# Fitting a minibinder to FlgD

The surface this binder covers on FlgD, a bacterial basal-body rod modification protein, spans a helical stretch rich in hydrophobic side chains and a region of strands and loops dotted with charges. All structures and binding effects here come from computation, not from laboratory measurement.

Target sequence: MSIAGIGTSYGGASSVDSKTSSNGNVENLGMNQFLTLLVAQLEHQDPLNPMNSADFTAQLAQFASVEQLYGMNARLKNIQETLGSQGKQQDLVGLIGKTVKADDNTILVENGKVLSGSYSLKDAANAIVRVYNRAGQEVRTLYNYQSSMGEHRVEWDGRNNAGNRVADGTYTFEVVAVDEKGRNVAADTYVSGEVTGVTYEYGQPYLMIGDRLIRPDDTIVEISKTGTAAN

Starting binder, 81 residues: MRKRIREAIRKAFEALLERLRRRARRQGKRIELLEDLDLDELLSDDDPLGALERIRRAAIAAGLTPRYISREFIEAAKEVA

Co-folded model of the target and the binder:
Amino acid sequence: MSIAGIGTSYGGASSVDSKTSSNGNVENLGMNQFLTLLVAQLEHQDPLNPMNSADFTAQLAQFASVEQLYGMNARLKNIQETLGSQGKQQDLVGLIGKTVKADDNTILVENGKVLSGSYSLKDAANAIVRVYNRAGQEVRTLYNYQSSMGEHRVEWDGRNNAGNRVADGTYTFEVVAVDEKGRNVAADTYVSGEVTGVTYEYGQPYLMIGDRLIRPDDTIVEISKTGTAAN
Amino acid sequence: MRKRIREAIRKAFEALLERLRRRARRQGKRIELLEDLDLDELLSDDDPLGALERIRRAAIAAGLTPRYISREFIEAAKEVA
Repeated sequence: MSIAGIGTSYGGASSVDSKTSSNGNVENLGMNQFLTLLVAQLEHQDPLNPMNSADFTAQLAQFASVEQLYGMNARLKNIQETLGSQGKQQDLVGLIGKTVKADDNTILVENGKVLSGSYSLKDAANAIVRVYNRAGQEVRTLYNYQSSMGEHRVEWDGRNNAGNRVADGTYTFEVVAVDEKGRNVAADTYVSGEVTGVTYEYGQPYLMIGDRLIRPDDTIVEISKTGTAAN
Repeated sequence: MRKRIREAIRKAFEALLERLRRRARRQGKRIELLEDLDLDELLSDDDPLGALERIRRAAIAAGLTPRYISREFIEAAKEVA
């Protein structure tokens, strides 16, 4: 049922998609693909496997499109990593002082101020934003009904569900979006801000956006001049 | 037989968790949520998809986005091969 349930979610690219998407983020093809491939690899390494090769093949049959997508994602990732490795060092200092938008899900609460993030909906949807503390506990649920396609800011006042202010620190958020027909709507999360520096961690350069470290390779989705028309 | 499969799944989930921890560390994120996961407890229900979902949720709460989580899942699958 677990793998079949995942396959049913992919079958939801057809007419049943919207009815089976309530339990999670079906856009996470990497997780489903990992489990499918993990099971396949473990079965291959077990010389006393009671299931024959036909049973193994049948379990993967309904993930045929996932295997195809996995191969395409891996090729795209390799291209992105190659390009990132070759050119990033030379251009990073030039980003200092510019505003970037990065693929990130953090919110900073500092001295009672909330420095929030944003998300982009691929279609109109009802969106739920869940905010988590450092211990991974949900502290706030935000409901944004009838949100249009496109970008939205996370509007969080720094209060938990009981109405009390939360402690200063870094929080994270998750966006779950469902259209009016009950289908999952893809949502990407972002953090935008001025690049304040470049630092070097674990053998790789990182951009500093305030206190956040962002790996610049495939995290930067937009670069713009910081909000002045002229200097 | 089944014992060997459970141990192999545990090793693969250890590899996945270590990749997620490295990613979180590189990005200056909160690694404690990923380090505090107990694989024995996660795998005790014989529900590897449920355990994987708990790992995904912990990674999101730690500050990794779905795109990075998907990348690490794919790379972990390559390493298990």

Each step makes substitutions in the incumbent, the best binder so far, and is judged against it.

## Step 1: L64F+R71S

Is L64F+R71S expected to increase affinity for the target? No; little change is expected. In a binder loop, Leu64 grazes the target's Asn105, whereas Phe64 hydrogen-bonds to it through the backbone. In helix 5, Arg71 forms a salt bridge with target Asp218 but lies against the like-charged Lys77; Ser71 trades both for a hydrogen bond to target Asn73. The pose shifts, and gains and losses may cancel. The incumbent stays.

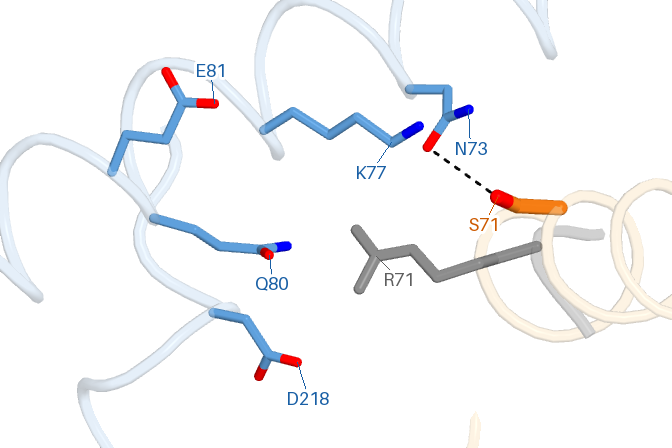
R71S near target Asn73, Lys77 and Asp218, with the old side chain gray, the new one orange and target residues blue. Dashes in these pictures mark polar contacts in a single prediction; only those that persist from model to model count as bonds in the text.

## Step 2: L33G

Is L33G bad news for binding? Yes, binding is predicted to suffer. Leu33, in binder helix 2, rests on the target's Arg134, Ala135 and Gly136, and the variant cannot be placed with confidence. Glycine offers no side chain to cover that loop and may also loosen the helix.

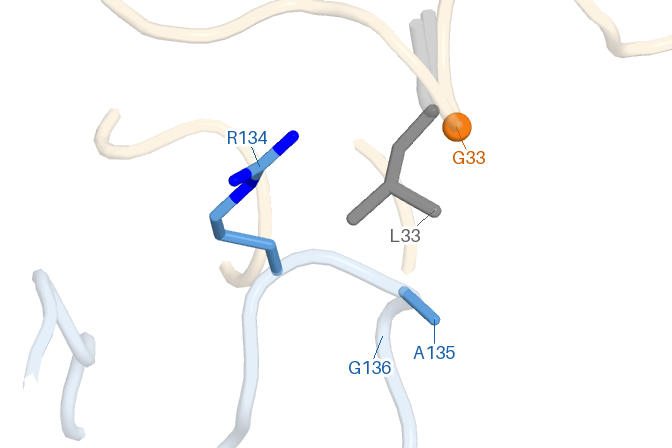
L33G beside target Arg134, Ala135 and Gly136.

## Step 3: R26I+L64H

Would I regret ordering R26I+L64H? Probably; predicted binding gets far worse. Arg26, in binder helix 1, makes a backbone hydrogen bond to target Tyr206 and sits near the like-charged Arg215, while binder Leu64 only brushes target Asn105. No reliable pose emerges, and neither substitution can be blamed individually.

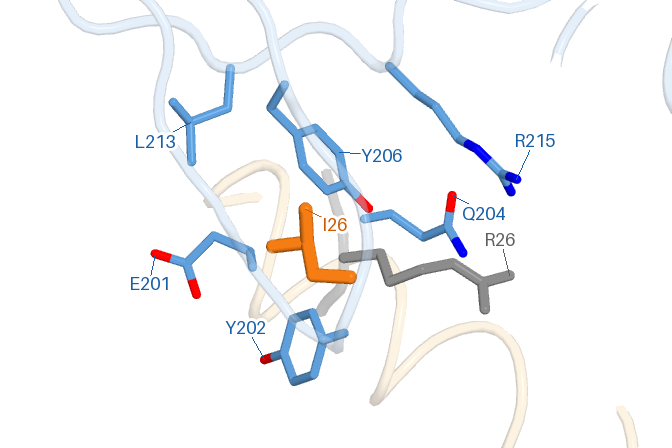
R26I laid onto the earlier pose, near target Tyr206 and Arg215.

## Step 4: E32Q

Is E32Q an upgrade over the incumbent? No, it is a predicted downgrade. Glu32, in binder helix 2, has no lasting contact with the target, yet removing its charge leaves the pose uncertain. The contacts do not explain this.

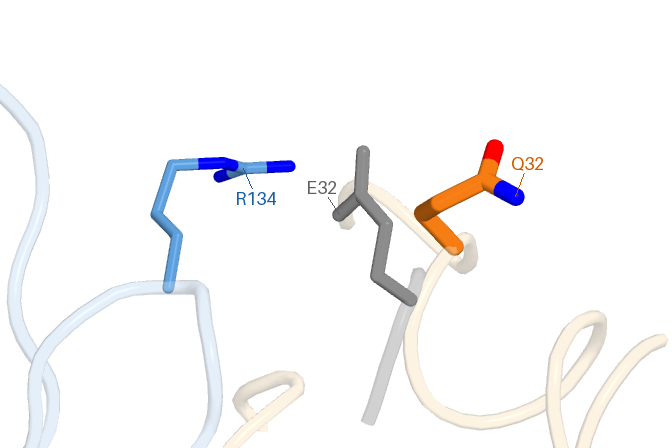
E32Q with target Arg134.

## Step 5: R25F+L64Q

Would you expect R25F+L64Q to destabilise the complex? Yes, a large destabilisation is predicted. Binder Arg25, in helix 1, and Leu64 only skim the target's Tyr202 and Asn105, respectively, and the variant has no dependable pose. Both polar replacements of Leu64 accompany large losses, hinting that it should stay hydrophobic, but neither is tested alone.

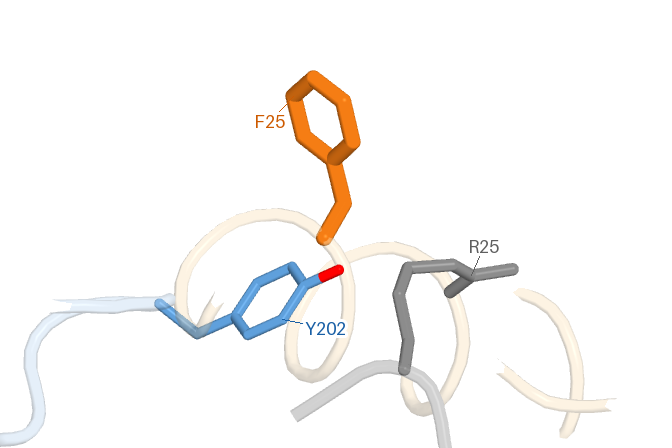
R25F laid onto the earlier pose, beside target Tyr202.

## Step 6: R57F+F73M

What's the verdict on R57F+F73M? Unfavourable, with weaker predicted binding. Arg57, in binder helix 4, lies near the like-charged target Arg130, and Phe73, in helix 5, packs against target Gly30, Met31 and Phe34. The variant's placement is unclear. Losing the ring's packing may outweigh any relief from repulsion, though the two effects cannot be separated.

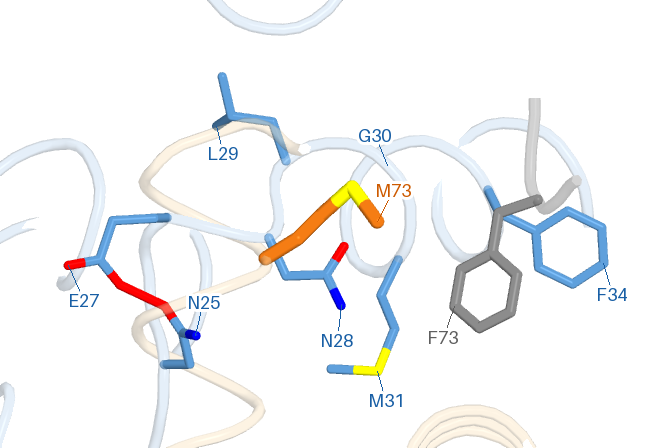
F73M laid onto the earlier pose, near target Gly30, Met31 and Phe34.

## Step 7: R26M

Is R26M expected to raise affinity? No; about the same affinity is expected. Binder position 26 loses its backbone hydrogen bond to target Tyr206 and its charge near Arg215. In a shifted pose, methionine only grazes these residues and Gln204, so reduced repulsion may offset the lost bond. Arginine seems dispensable here, but the incumbent keeps it.

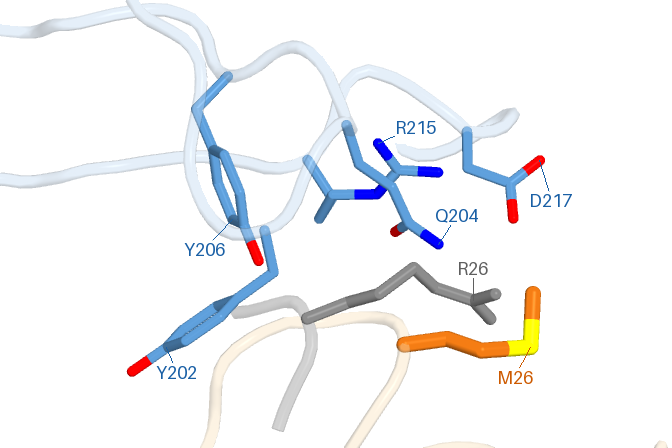
R26M near target Gln204, Tyr206 and Arg215.

## Step 8: G63S+R71Y

Is G63S+R71Y bad news? Yes, modelled binding weakens, and no convincing pose is found. Gly63, in a binder loop, lightly touches target Asn105 and Thr172, while Tyr71 cannot reproduce the salt bridge to target Asp218. Step 1 tolerates losing that bridge, so tyrosine's bulk or reduced loop flexibility may be the cause.

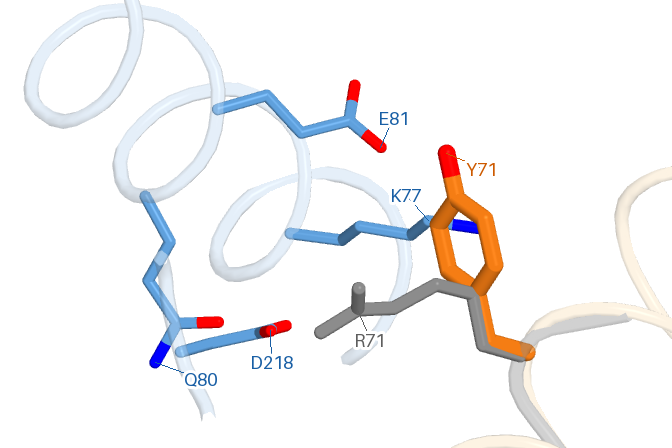
R71Y laid onto the earlier pose, near target Lys77 and Asp218.

## Step 9: Q27E

Is Q27E an order I'd regret? Probably; binding is predicted to get worse. Gln27, in binder helix 1, just reaches the target's Tyr206 and Leu213, and the variant's pose is unresolved. A charge may suit these largely nonpolar neighbours poorly, although such faint contacts are thin evidence.

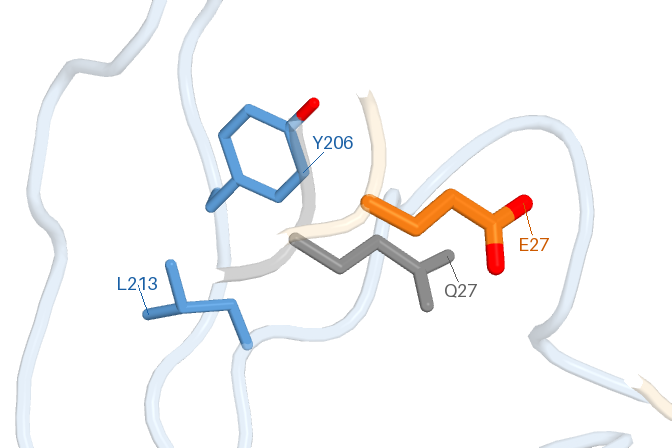
Q27E near target Tyr206 and Leu213.

## Step 10: I5T

Is I5T an upgrade for binding? Yes, it is a predicted upgrade. Ile5, in binder helix 1, presses a hydrocarbon side chain against the target's charged Asp46. Thr5 instead hydrogen-bonds to target Gln45, plausibly a better match for this polar spot. As the pose shifts, binder Ile9 gains packing on target Leu38 and binder Tyr68 loses it on target Thr219. This variant becomes the incumbent.

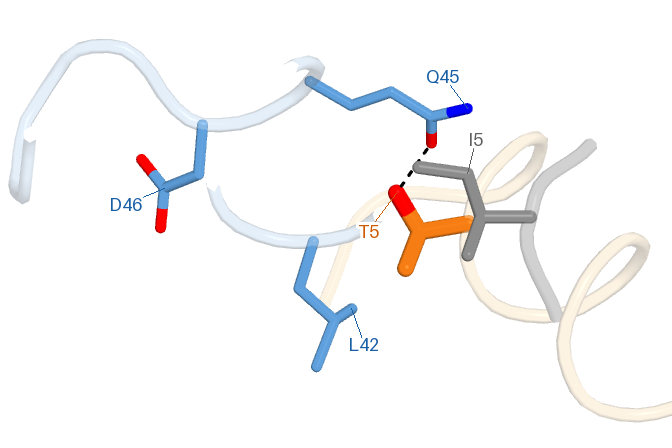
I5T near target Leu42, Gln45 and Asp46.

## Step 11: T65Q+S70L

Would you expect T65Q+S70L to destabilise the complex? Yes, the modelled complex is much less stable, with no trustworthy pose. Thr65, in a binder loop, hydrogen-bonds to target Asp103 and nestles against Asp103, Asp104 and Asn105. Binder Ser70, in helix 5, hydrogen-bonds to the backbone of target Glu27. Both small hydroxyl side chains give way to larger ones, and either could spoil a close fit.

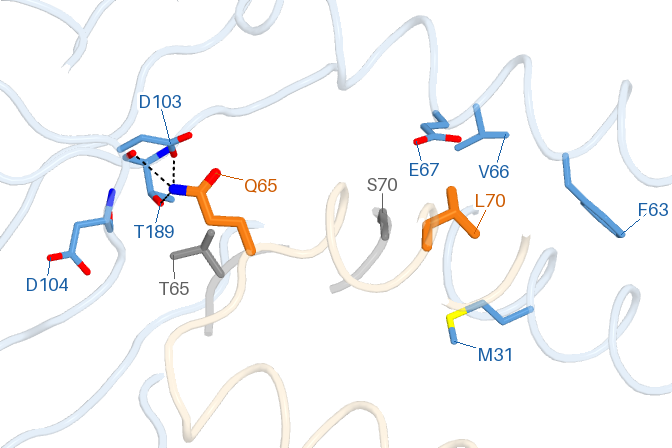
T65Q+S70L near target Met31, Glu67, Asp103 and Asp104.

## Step 12: R30N

What's the verdict on R30N? Favourable: predicted binding improves. Arg30, in a binder loop, lies against the target's Arg134. Asn30 keeps that packing and adds a hydrogen bond to the Arg134 backbone, so a short, neutral amide appears to suit this positive neighbour better. The pose moves, bringing binder Arg2 into a salt bridge with target Asp46 and binder Leu49 onto target Gln59. R30N is carried forward.

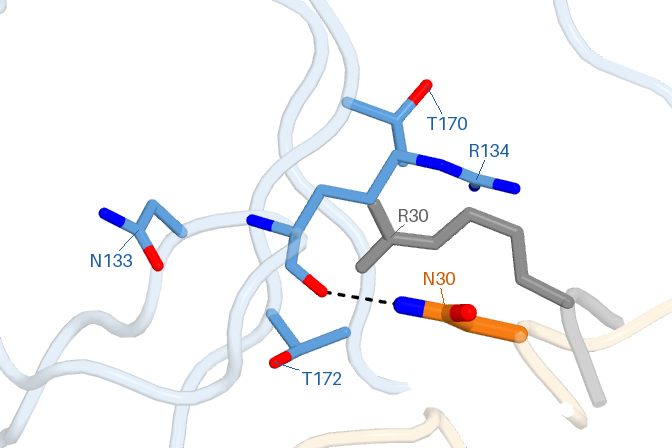
R30N beside target Asn133 and Arg134.

## Step 13: F13L

Is F13L expected to strengthen binding? No; essentially no change is expected. Phe13, in binder helix 1, packs against target Phe34, while the smaller leucine makes no persistent contact. The pose shifts and the Arg2 and Leu49 contacts just gained disappear, suggesting that none of these is essential. Phe13 stays.

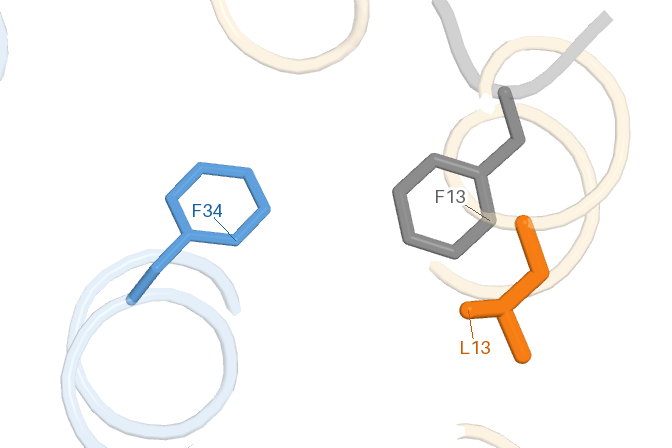
F13L beside target Phe34.

## Step 14: A61E

Is A61E bad news for binding? Yes, predicted binding suffers badly. Ala61, in binder helix 4, tucks against target Tyr132 and makes a backbone hydrogen bond to target Thr172. The variant finds no credible pose, probably because a long, charged side chain cannot fit where a methyl group sits.

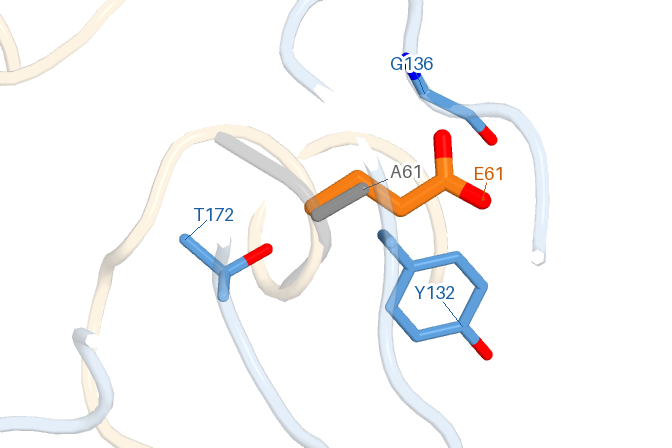
A61E laid onto the earlier pose, near target Tyr132 and Thr172.

## Step 15: G28L+Y68Q

Would I regret ordering G28L+Y68Q? No, it improves predicted binding. Gly28, in a binder loop, has no steady partner, whereas Leu28 packs against target Glu201, Tyr202 and Tyr206. In helix 5, Tyr68 hydrogen-bonds to the backbone of target Asp218 and Thr219; Gln68 instead bonds to both the side chain and backbone of target Asp103.

The pose shifts, and binder Arg2 loses target Asp46. Covering aromatic surface and pairing an amide with an acid could each help, but neither is isolated. Both substitutions enter the incumbent.

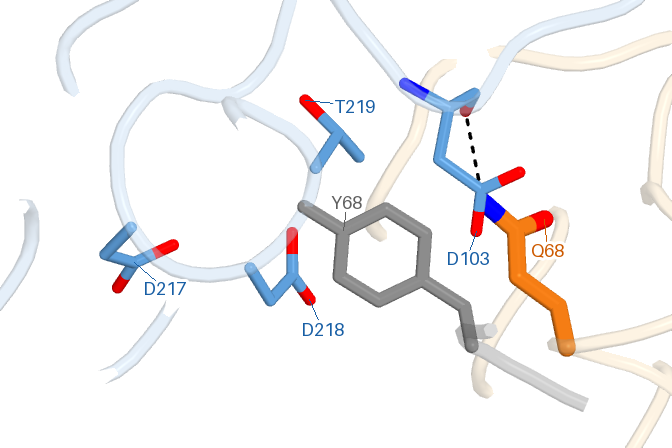
Y68Q near target Asp103, Asp218 and Thr219.

## Step 16: Q68H

Is Q68H an upgrade over the incumbent? No, it is predicted to be a sideways move. In a shifted pose, the binder's histidine gives up glutamine's hydrogen bonds to target Asp103, but packs on Asp103, Asp218 and Thr219 and bonds to the Asp218 backbone. Binder Arg67 gains a salt bridge to target Asp103, which may help compensate. Gln68 stays.

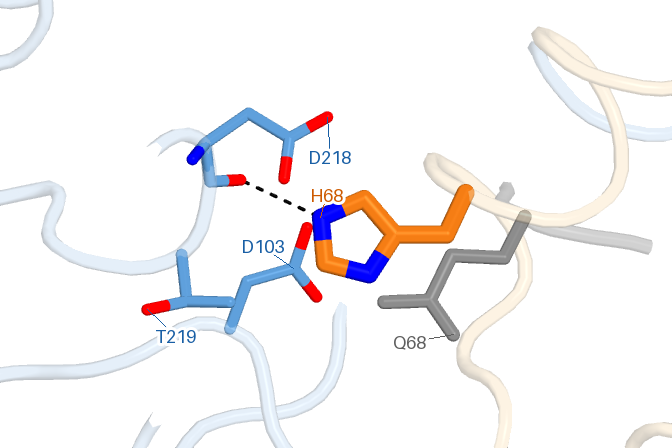
Q68H near target Asp103, Asp218 and Thr219.

## Step 17: R2Q

Would you expect R2Q to destabilise the complex? No, predicted stability stays about the same. Arg2, at the binder's N-terminal end, now forms a salt bridge with target Glu43, while glutamine holds no regular contact. Such a peripheral bridge probably contributes little, and the incumbent is unchanged.

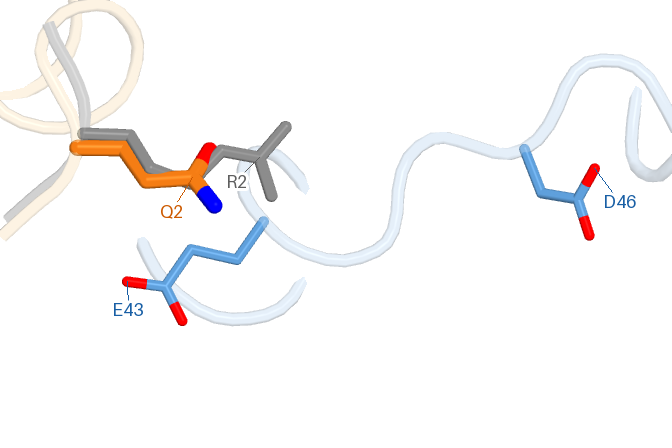
R2Q near target Glu43 and Asp46.

## The resulting binder

The best design comes from step 15 and carries I5T+G28L+R30N+Y68Q. It is predicted to bind far better than the start, with a confidently modelled interface.

Final sequence: MRKRTREAIRKAFEALLERLRRRARRQLKNIELLEDLDLDELLSDDDPLGALERIRRAAIAAGLTPRQISREFIEAAKEVA

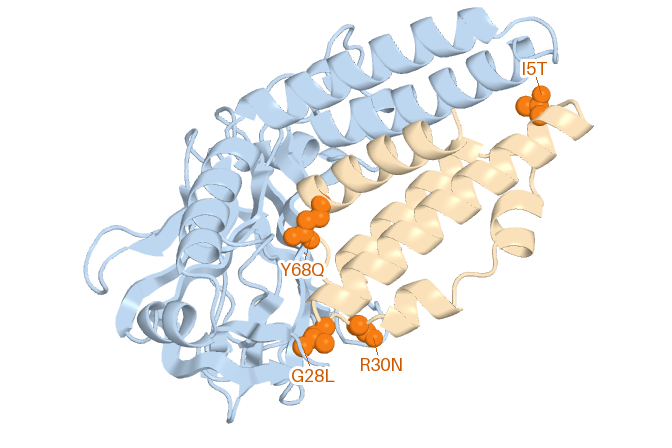
The final complex, with the target pale blue, the binder pale orange and side chains that differ from the start as orange spheres.

## What FlgD wants from a binder

On the helical stretch, the predictions favor hydrophobic cover for target Met31, Phe34, Leu35, Leu38, Val39 and Leu42, supplied by binder residues including Ile9, Leu49, Leu52 and Phe73. At the polar edge, they prefer threonine to isoleucine at binder position 5, although its hydrogen bond does not persist in the final model.

Across the strands and loops, they favor a small binder Ala61 against target Tyr132, and binder Leu33 and a neutral Asn30 along the target's Arg134 to Gly136 loop. The best design also places Leu28 on the target's tyrosines, Thr65 and a polar residue 68 (glutamine or histidine) at target Asp103, and salt bridges from Lys29, Arg56 and Arg67 to target Asp104, Glu174 and Asp188, respectively.

The predictions argue against glutamate at binder positions 27 and 61, glycine at 33 and glutamine at 32. More tentatively, since these changes come only in pairs, they discourage polar residues at 64, larger side chains at 65 and 70, and losing the ring at 73.